# Shaping a nanobody interface against a Boletus lectin domain

Target, a CCL2-like lectin domain-containing protein from Boletus: MAYNGPNPGNYYIINSVLSPTGDQLATNYIGNNVPLVVSTALQFMTQRWKVTGEPNAPQAIAPLVDLHREAGPAGNFAEALLAAGFTWGMTPSGDGYTIADPNSANVWAINIAAEGQQVVLVPQGVGKTQLQVWKFVPA

Starting nanobody (VHH): QVQLVESGGGLVQPGGSLRLSCAASRSISDFNLMGWYRQAPGKERESVASHLREGNTVYADSVKGRFTISRDNAKNTVYLQMNSLKPEDTAVYYCTTIDRRTYLTSWGQGTQVTVSS

The predicted pose of the binder on its target:
């Protein structure tokens, strides 16, 4: 695995594709044990994520508002689960990253670029690959 | 669809207190998140406080220890108790919700808070 993720730090995690109205879509923590969603990027505290771990290895992604939780795989979704060592392999793609489950090689995606879309886990490169690329913007 | 009605804003002196209310037209159990954000003239909007469905509360660093978010499920109302107000708290305060089924965000019309001597 040739991971090369962002430096450890706090980020907004923004889909590479803008909404039809031109808004950035930021990953949003909206509750425990439910899928992550994208919302219009409005600098909500729930849109801030802590990335830990070395960039050349799988990295943890935690909601800054509750560091007892981590983004983890739950069926076909990324969800805010109780932290249990969940990690994601980040690989550069354009000016962002793909975010892969190292165990299945499925990546974070949204099905369309719209507010309220759930973050799903899909095979990398299947479907609209631009929706599988995420910018990590310092928060 | 949800209607959100904010109230409780006004003019207050530094060090004073206000309680904002946000009445929802539907049960609070319909939302994964209810919260408050604010926007001052010429500044970017910022999240102030959020109440998640599971009961967790979160606060911006600038308001921790001064503001308290709470809810009354029977009244479908979320509150923001604002104590020790400072001039930099002057802003329009908006109530927000995220629907737990559609994940869409709804916004109130806002209520003005002005902290001035």
């Amino acid at each position: 695995m040739a991971y090369n993720g962002p430096n450890p730090g706090n980020y907004y995690i923004i889909n590479s594709v803008l909404s039809p109205t031109g808004d950035q879509l930021a990953t949003n923590y909206i509750g425990n044990n439910v899928p992550l969603v994208v919302s219009t990027a409005l600098q909500f505290m729930t849109q801030r994520w802590k990335v830990t771990g070395e960039p050349n290895a799988p990295q943890a992604i935690a909601p800054l508002v509750d560091l007892h939780r981590e983004a983890g795989p739950a069926g076909n979704f990324a969800e805010a689960l109780l932290a249990a060592g969940f990690t994601w392999g980040m690989t550069p793609s354009g000016d962002g990253y793909t975010i892969a489950d190292p165990n299945s090689a499925n990546v974070w995606a949204i099905n369309i670029a719209a507010e309220g879309q759930q973050v799903v886990l899909v095979p990398q490169g299947v479907g609209k690959t631009q929706l599988q690329v995420w910018k990590f913007v310092p928060a | 669809q949800v209607q959100l009605v904010e109230s409780g804003g006004g003019l207050v002196q530094p060090g004073g207190s206000l309680r904002l209310s946000c009445a929802a037209s539907r049960s609070i159990s319909d939302f994964n998140l209810m919260g408050w954000y604010r926007q001052a003239p010429g500044k970017e909007r910022e999240s102030v406080a959020s109440h998640l469905r599971e009961g967790n509360t979160v606060y911006a660093d600038s308001v921790k220890g001064r503001f308290t978010i709470s809810r009354d499920n029977a009244k479908n109302t979320v509150y923001l108790q604002m104590n020790s107000l400072k001039p930099e708290d002057t802003a329009v305060y908006y109530c927000t919700t995220i629907d737990r089924r559609t994940y869409l965000t709804s916004w109130g019309q806002g209520t003005q808070v002005t902290v001035s001597s």

The site on the target consisted mostly of loops: Y29 to N32, V34, L42 to F44, V65, D66, E115, G116 and Q118. Strands supplied N28 and V37, and a helical stretch supplied M45 and T46. The starting nanobody met this surface with all three CDRs and part of its framework. Residues are numbered sequentially along each chain, without an antibody numbering scheme.

All structures and binding effects described here are model predictions, and experiments might show something different. Each candidate was made from the best design so far, called the parent, and compared with it.

## Contacts in CDR2 and CDR3

V58P gave a better predicted binder and became the parent. In CDR2, valine had rested against target V65, whereas proline reached both V65 and M45. Its compact nonpolar ring probably suited this hydrophobic pair, and it may also have stiffened the backbone. Elsewhere, binder L33 gained contact with target T46, and binder T105 with target F44.

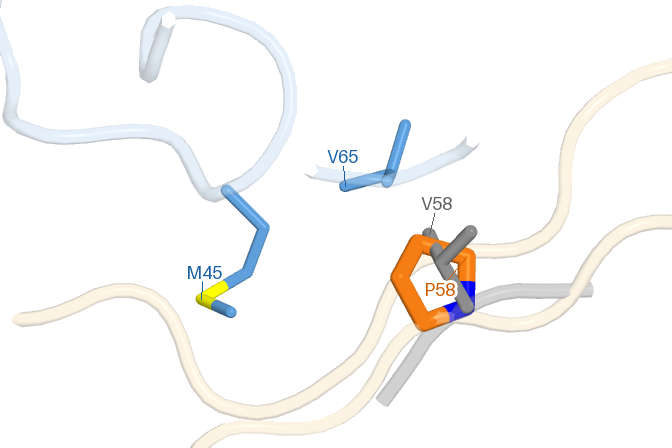
V58P beside target M45 and V65, with the old side chain in gray, the new one in orange and target residues in blue. These views use one predicted model apiece and draw its polar contacts as dashes; some don't hold up in repeat predictions, and the text doesn't count them.

Y103N left predicted binding about the same, so the parent was kept. The CDR3 tyrosine had touched target I30, V37, G116 and Q118 and hydrogen-bonded to Q118. Asparagine retained only V37 and G116, but formed a hydrogen bond to the G116 backbone, which may have offset the loss of the ring.

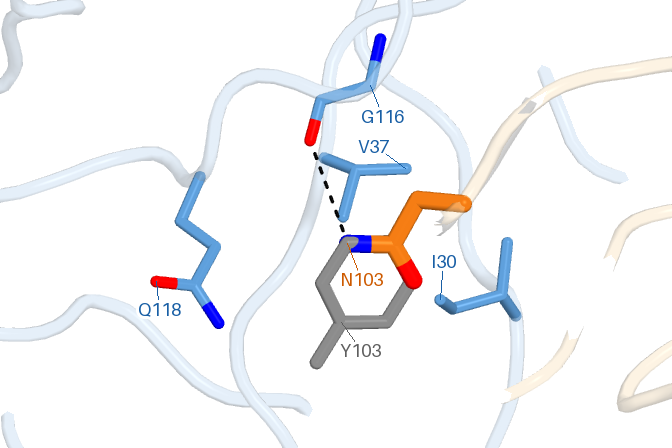
Y103N with target I30, V37, G116 and Q118.

P58G was disfavored by the calculation. With no side chain, glycine made only marginal contact with target M45 and V65. New interactions appeared nearby, including hydrogen bonds from binder S47 to the target M45 backbone and from binder N56 to target D66. They apparently did not make up for the missing nonpolar surface or the added flexibility.

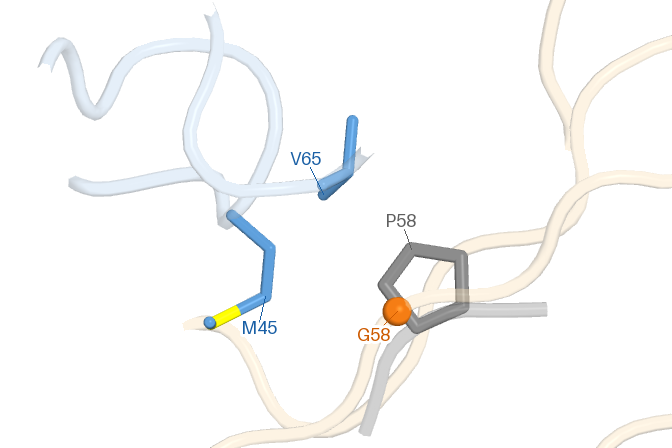
P58G with target M45 and V65.

Y103S produced a poorer predicted binder. Like asparagine, serine stayed against target V37 and G116 while giving up I30 and Q118, but it made no replacement hydrogen bond. The comparison suggests that a smaller residue was tolerated here if it could bond to the G116 backbone. Binder Y37 also lost a hydrogen bond to the target F44 backbone.

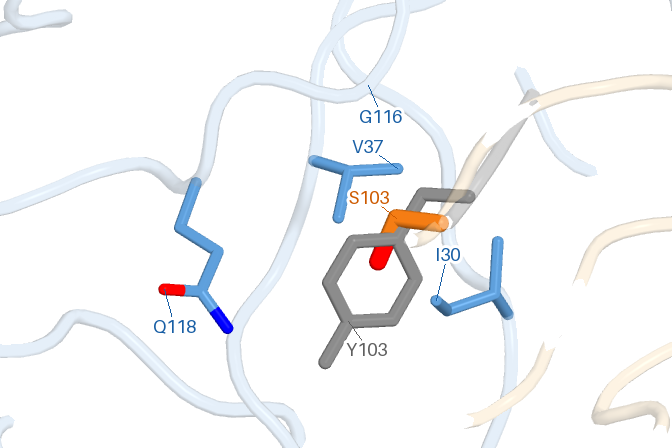
Y103S with target I30, V37, G116 and Q118.

T96Y+Y103N was strongly favored by the calculation, and both changes were carried forward. At the base of CDR3, threonine had only grazed target F44, whereas tyrosine lay against it. N103 again bonded to the target G116 backbone. Because Y103N alone had been neutral in the same parent, the gain most likely came from T96Y, whose aromatic ring is a natural partner for a phenylalanine. Neighboring contacts also shifted: binder L33 moved from target T46 to I30, and F44 lost its contact with binder T105 and its backbone hydrogen bond with binder Y37.

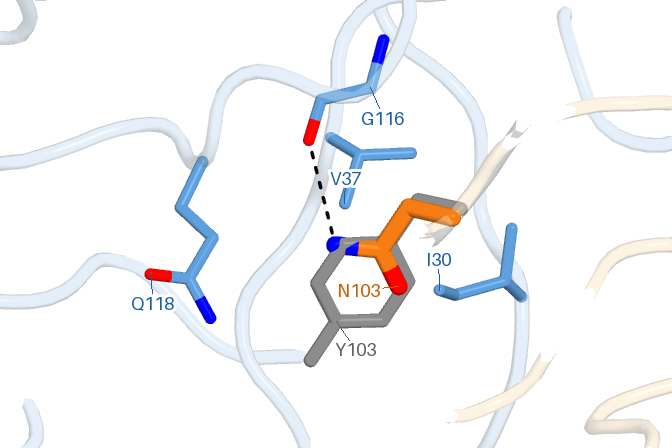
The Y103N change of this pair, with target I30, V37, G116 and Q118.

## Residues near target M45, N32 and E115

Y59T was a much poorer predicted binder than the new parent. Both tyrosine and threonine at this CDR2 position merely brushed target M45, so direct contacts did not explain the result. Binder Y37 lost its hydrogen bond to the target L42 backbone, which hints at an indirect effect on how the framework sat against the target.

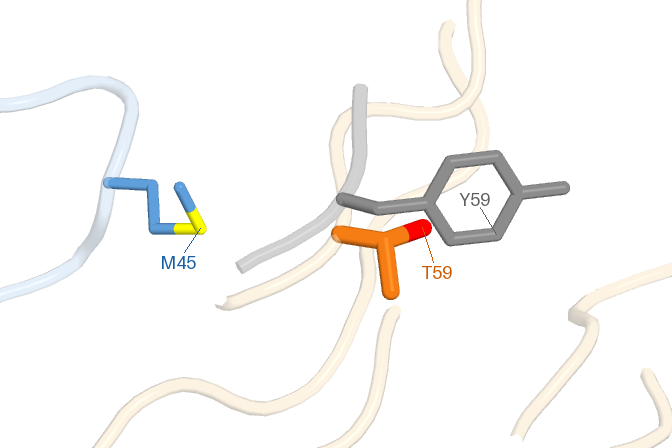
Y59T with target M45.

The calculation also disfavored Y59N, though less severely. Contact with target M45 remained minimal, and the bond between binder Y37 and target L42 again disappeared, while binder E44 gained one to target Q43. Since both smaller polar replacements fared worse, Y59 may have helped support the nanobody's own structure.

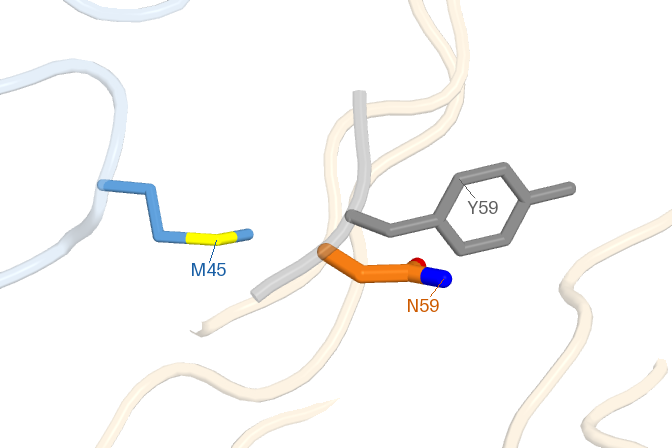
Y59N with target M45.

E54Q+L104R was strongly disfavored by the calculation. In CDR2, glutamate had hydrogen-bonded to the backbone of target N32. Glutamine still touched that residue but bonded to target Y29 instead. In CDR3, leucine had lain against target E115, whereas arginine hardly reached it, so the opposite charges yielded no salt bridge. Binder Y37 also lost its bond to target L42, and binder W107 its contact with target F44. The penalty could not be assigned to either change alone.

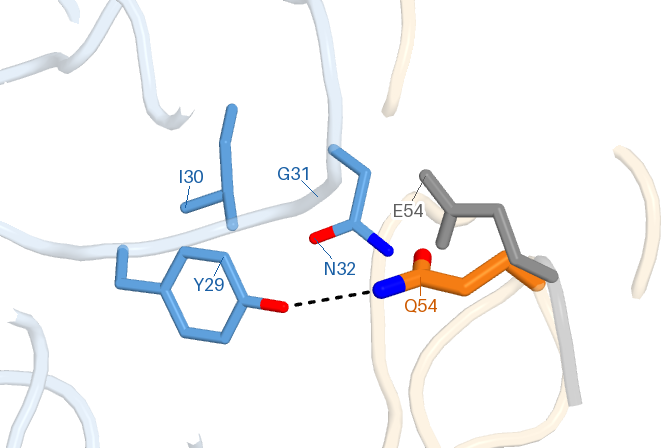
The E54Q change of this pair, with target Y29, I30, G31 and N32.

## The surface around target I30, F44 and D66

L33D gave a far poorer predicted binder. The CDR1 leucine had made nonpolar contact with target I30. With aspartate, the complex could not be modelled reliably, so no new contacts could be read from it. A plausible cause is the cost of stripping water from a carboxylate next to a hydrocarbon side chain.

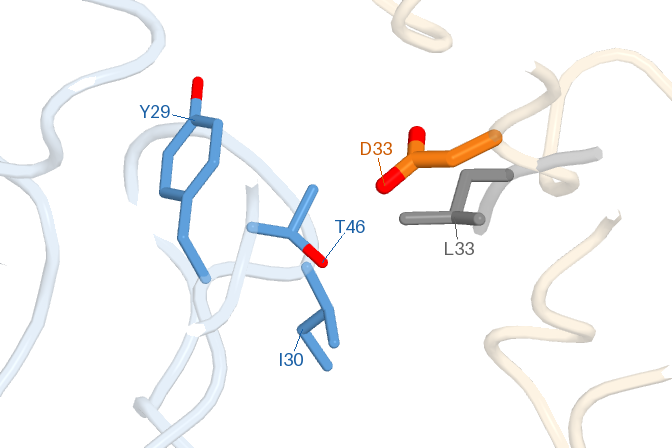
L33D with target Y29, I30 and T46.

Y96R, too, was heavily disfavored by the calculation. It removed the ring that had met target F44, and the resulting binding arrangement was too uncertain to interpret. Arginine can stack against aromatic rings, but a long, flexible, charged side chain was probably hard to accommodate in this hydrophobic part of the interface.

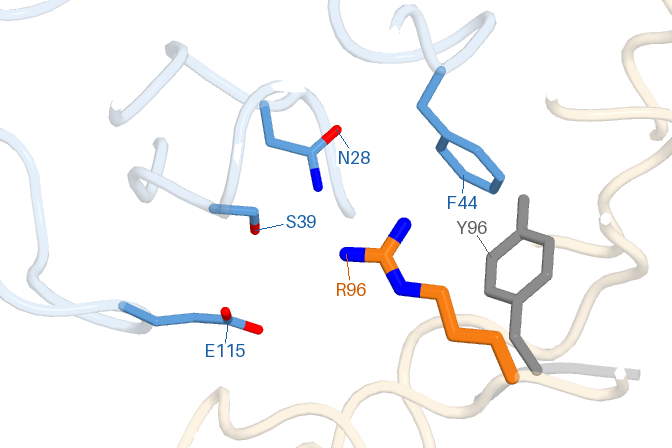
Y96R with target N28, S39, F44 and E115.

N56D made a poorer predicted binder. The CDR2 asparagine had sat at the fringe of the interface, in faint contact with target Y29 and D66. Aspartate has nearly the same shape, but it brought a negative charge close to D66. Repulsion is the likely explanation, and a new hydrogen bond between binder E44 and target Q43 did not rescue the candidate.

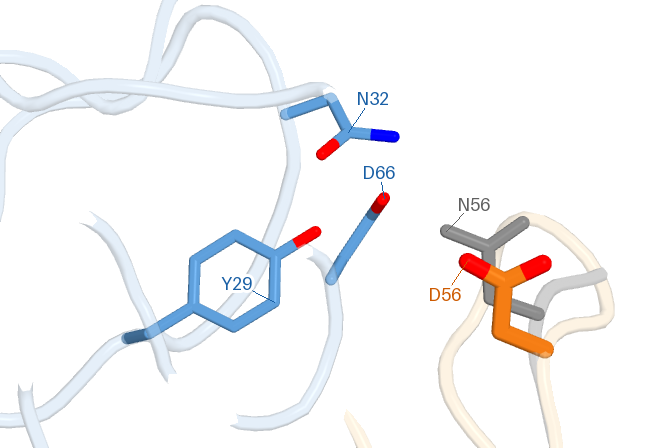
N56D with target Y29, N32 and D66.

The calculation disfavored L33P+S50Q. Proline kept the leucine's contact with target I30 and added T46. In CDR2, serine had scarcely met target M45, whereas glutamine hydrogen-bonded to the backbones of M45 and T46 and to the T46 side chain. Binder N32 exchanged its packing against target I30 for a bond to that residue's backbone, and binder R100 reached target V34. These added contacts did not explain the outcome. Proline may have strained CDR1, or burying glutamine may have cost more than its bonds returned, but the changes were not tested separately.

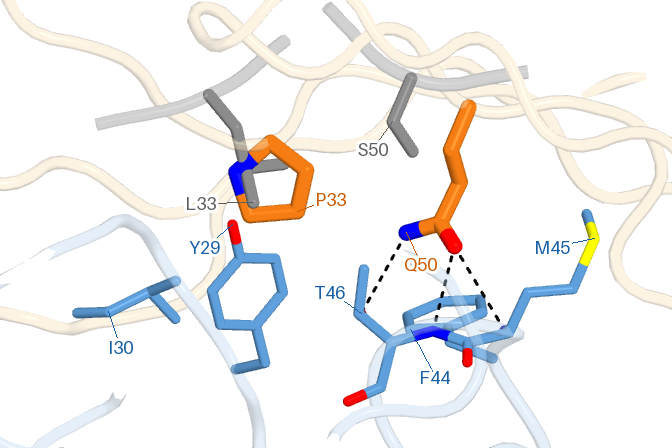
L33P+S50Q with target Y29, I30, F44, M45 and T46.

N32Y yielded a better predicted binder and was adopted as the parent. The nanobody's asparagine, in CDR1, had touched only target I30. Tyrosine kept that contact and extended to target V34. Its broad ring probably covered these branched, nonpolar side chains more effectively than a small amide could.

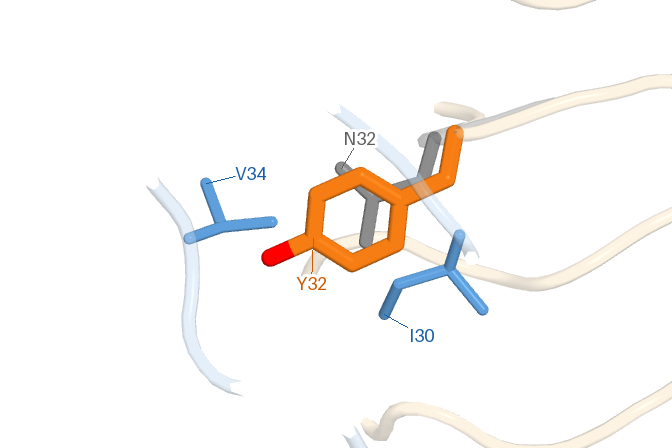
Binder N32Y with target I30 and V34.

Y96I was disfavored by the calculation. Isoleucine still lay against target F44, and binder S50 gained contact with that ring, but binder W107 lost it. A new hydrogen bond from binder S47 to the target M45 backbone did not compensate. Hydrophobic character alone seemed insufficient at position 96, where the size and flat face of tyrosine probably mattered as well.

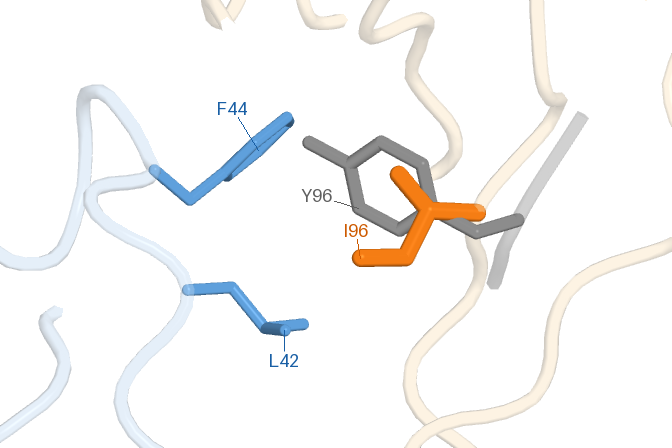
Y96I with target L42 and F44.

## The target loops at Y29 to N32 and L42 to F44

E54N was a much poorer predicted binder. Glutamate had fitted against target G31 and N32 and bonded to the N32 backbone. The shorter, neutral asparagine lost that bond and only skimmed target Y29 and N32. New contacts from binder E44 to target Q43 and binder R45 to target L42 did not offset this. As a lone change, it showed that position 54 mattered to the prediction, though it did not separate reach from charge.

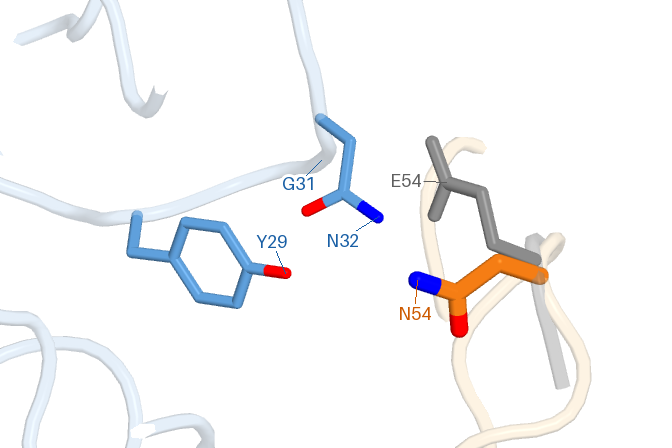
E54N with target Y29, G31 and N32.

With L52V, the candidate was again a poorer predicted binder. Both side chains at this CDR2 position touched target Y29, but the surroundings shifted. Binder E54 lost its bond to the target N32 backbone and instead bonded to that residue through its own backbone, while binder N56 came against target D66. The longer leucine may have held CDR2 at a spacing that better suited E54.

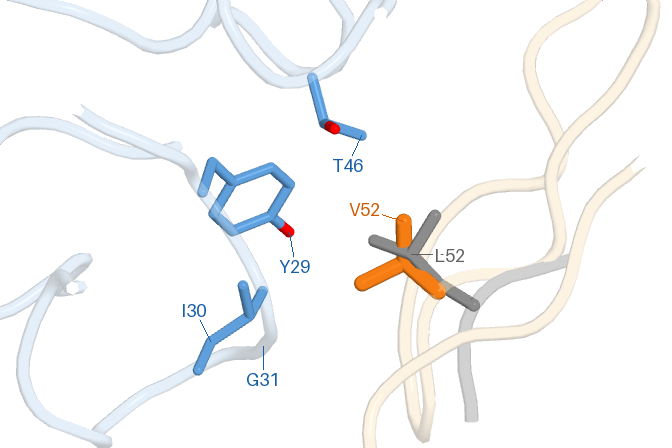
L52V with target Y29, I30, G31 and T46.

The calculation strongly disfavored E54D+T105N. Aspartate hydrogen-bonded to target N32, but it lost glutamate's bond to the backbone there and placed its charge near target D66. In CDR3, asparagine preserved threonine's backbone and side-chain hydrogen bonds to target E115 and added some packing. Binder Y37 also lost its hold on target L42. The contacts make E54D the likelier cause, although neither change was isolated.

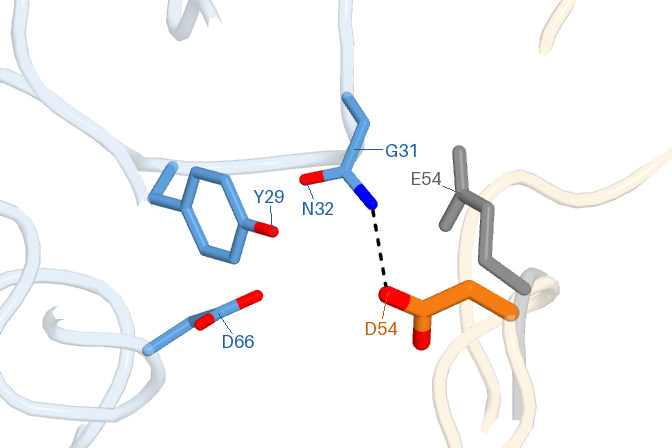
The E54D change of this pair, with target Y29, G31, N32 and D66.

Y96Q gave a far poorer predicted binder. Glutamine made little contact with target F44, which also lost its contact with binder S47, although S47 gained a bond to the target M45 backbone. Binder Y37 no longer touched or bonded to target L42. A flexible polar side chain apparently could not hold this cluster together as the tyrosine ring had.

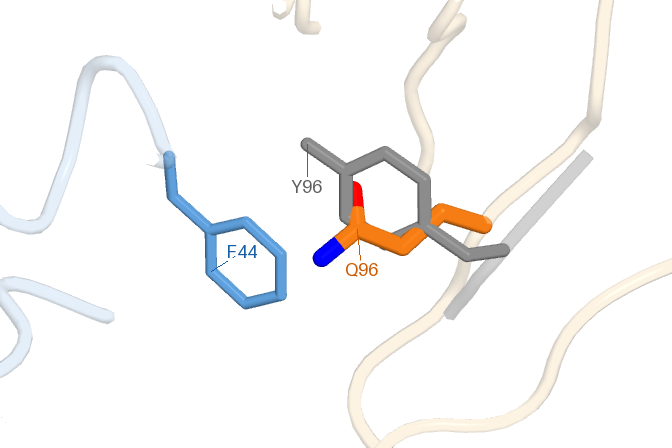
Y96Q with target F44.

## The resulting design

The best design carried N32Y+V58P+T96Y+Y103N. It was a far better predicted binder than the starting nanobody, and its interface was modelled with confidence.

Final sequence: QVQLVESGGGLVQPGGSLRLSCAASRSISDFYLMGWYRQAPGKERESVASHLREGNTPYADSVKGRFTISRDNAKNTVYLQMNSLKPEDTAVYYCYTIDRRTNLTSWGQGTQVTVSS

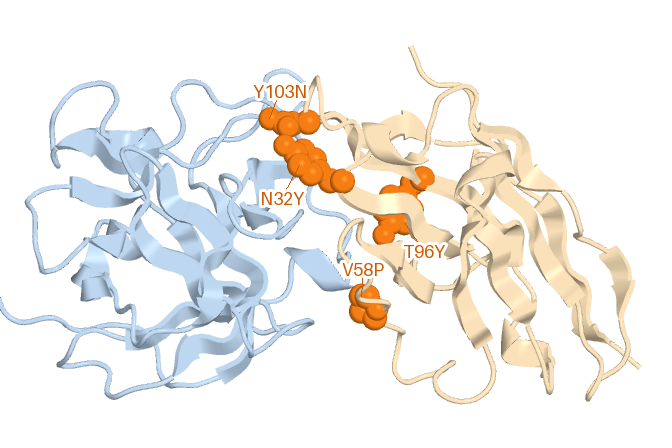
The whole final complex, with the target in pale blue, the binder in pale orange and the side chains that differ from the start as orange spheres.

## What the predictions favor against this target

The predictions favored covering the target's hydrophobic patches with nonpolar side chains of suitable shape. Target F44 and neighboring L42 were enclosed by binder Y37, S47, Y96 and W107. Position 96 did best with an aromatic ring: isoleucine was poorer, and glutamine and arginine were far poorer. Near target I30 and V34, the calculation preferred tyrosine at binder position 32 and retained leucine at 33, with I98 also against I30. Proline at binder position 58 suited target M45 and V65 better than valine or glycine, and leucine at 52 suited target Y29 better than valine.

The favored polar contacts often involved the target's backbone. Binder E54 bonded to that of N32, binder Y37 to that of L42, and binder N103 to that of G116. Every candidate that replaced glutamate at 54 fared much worse, whereas position 103 accepted tyrosine or asparagine more readily than serine. Binder L104 and T105 met target E115 through packing and hydrogen bonds.

The predictions argued against a charged residue at binder position 33 or 96, a negative charge close to target D66, and small polar replacements for binder Y59, despite its slight contact with the target. Extra hydrogen bonds did not by themselves make a better predicted binder. The favored candidates extended nonpolar contact with target F44, M45 or V34.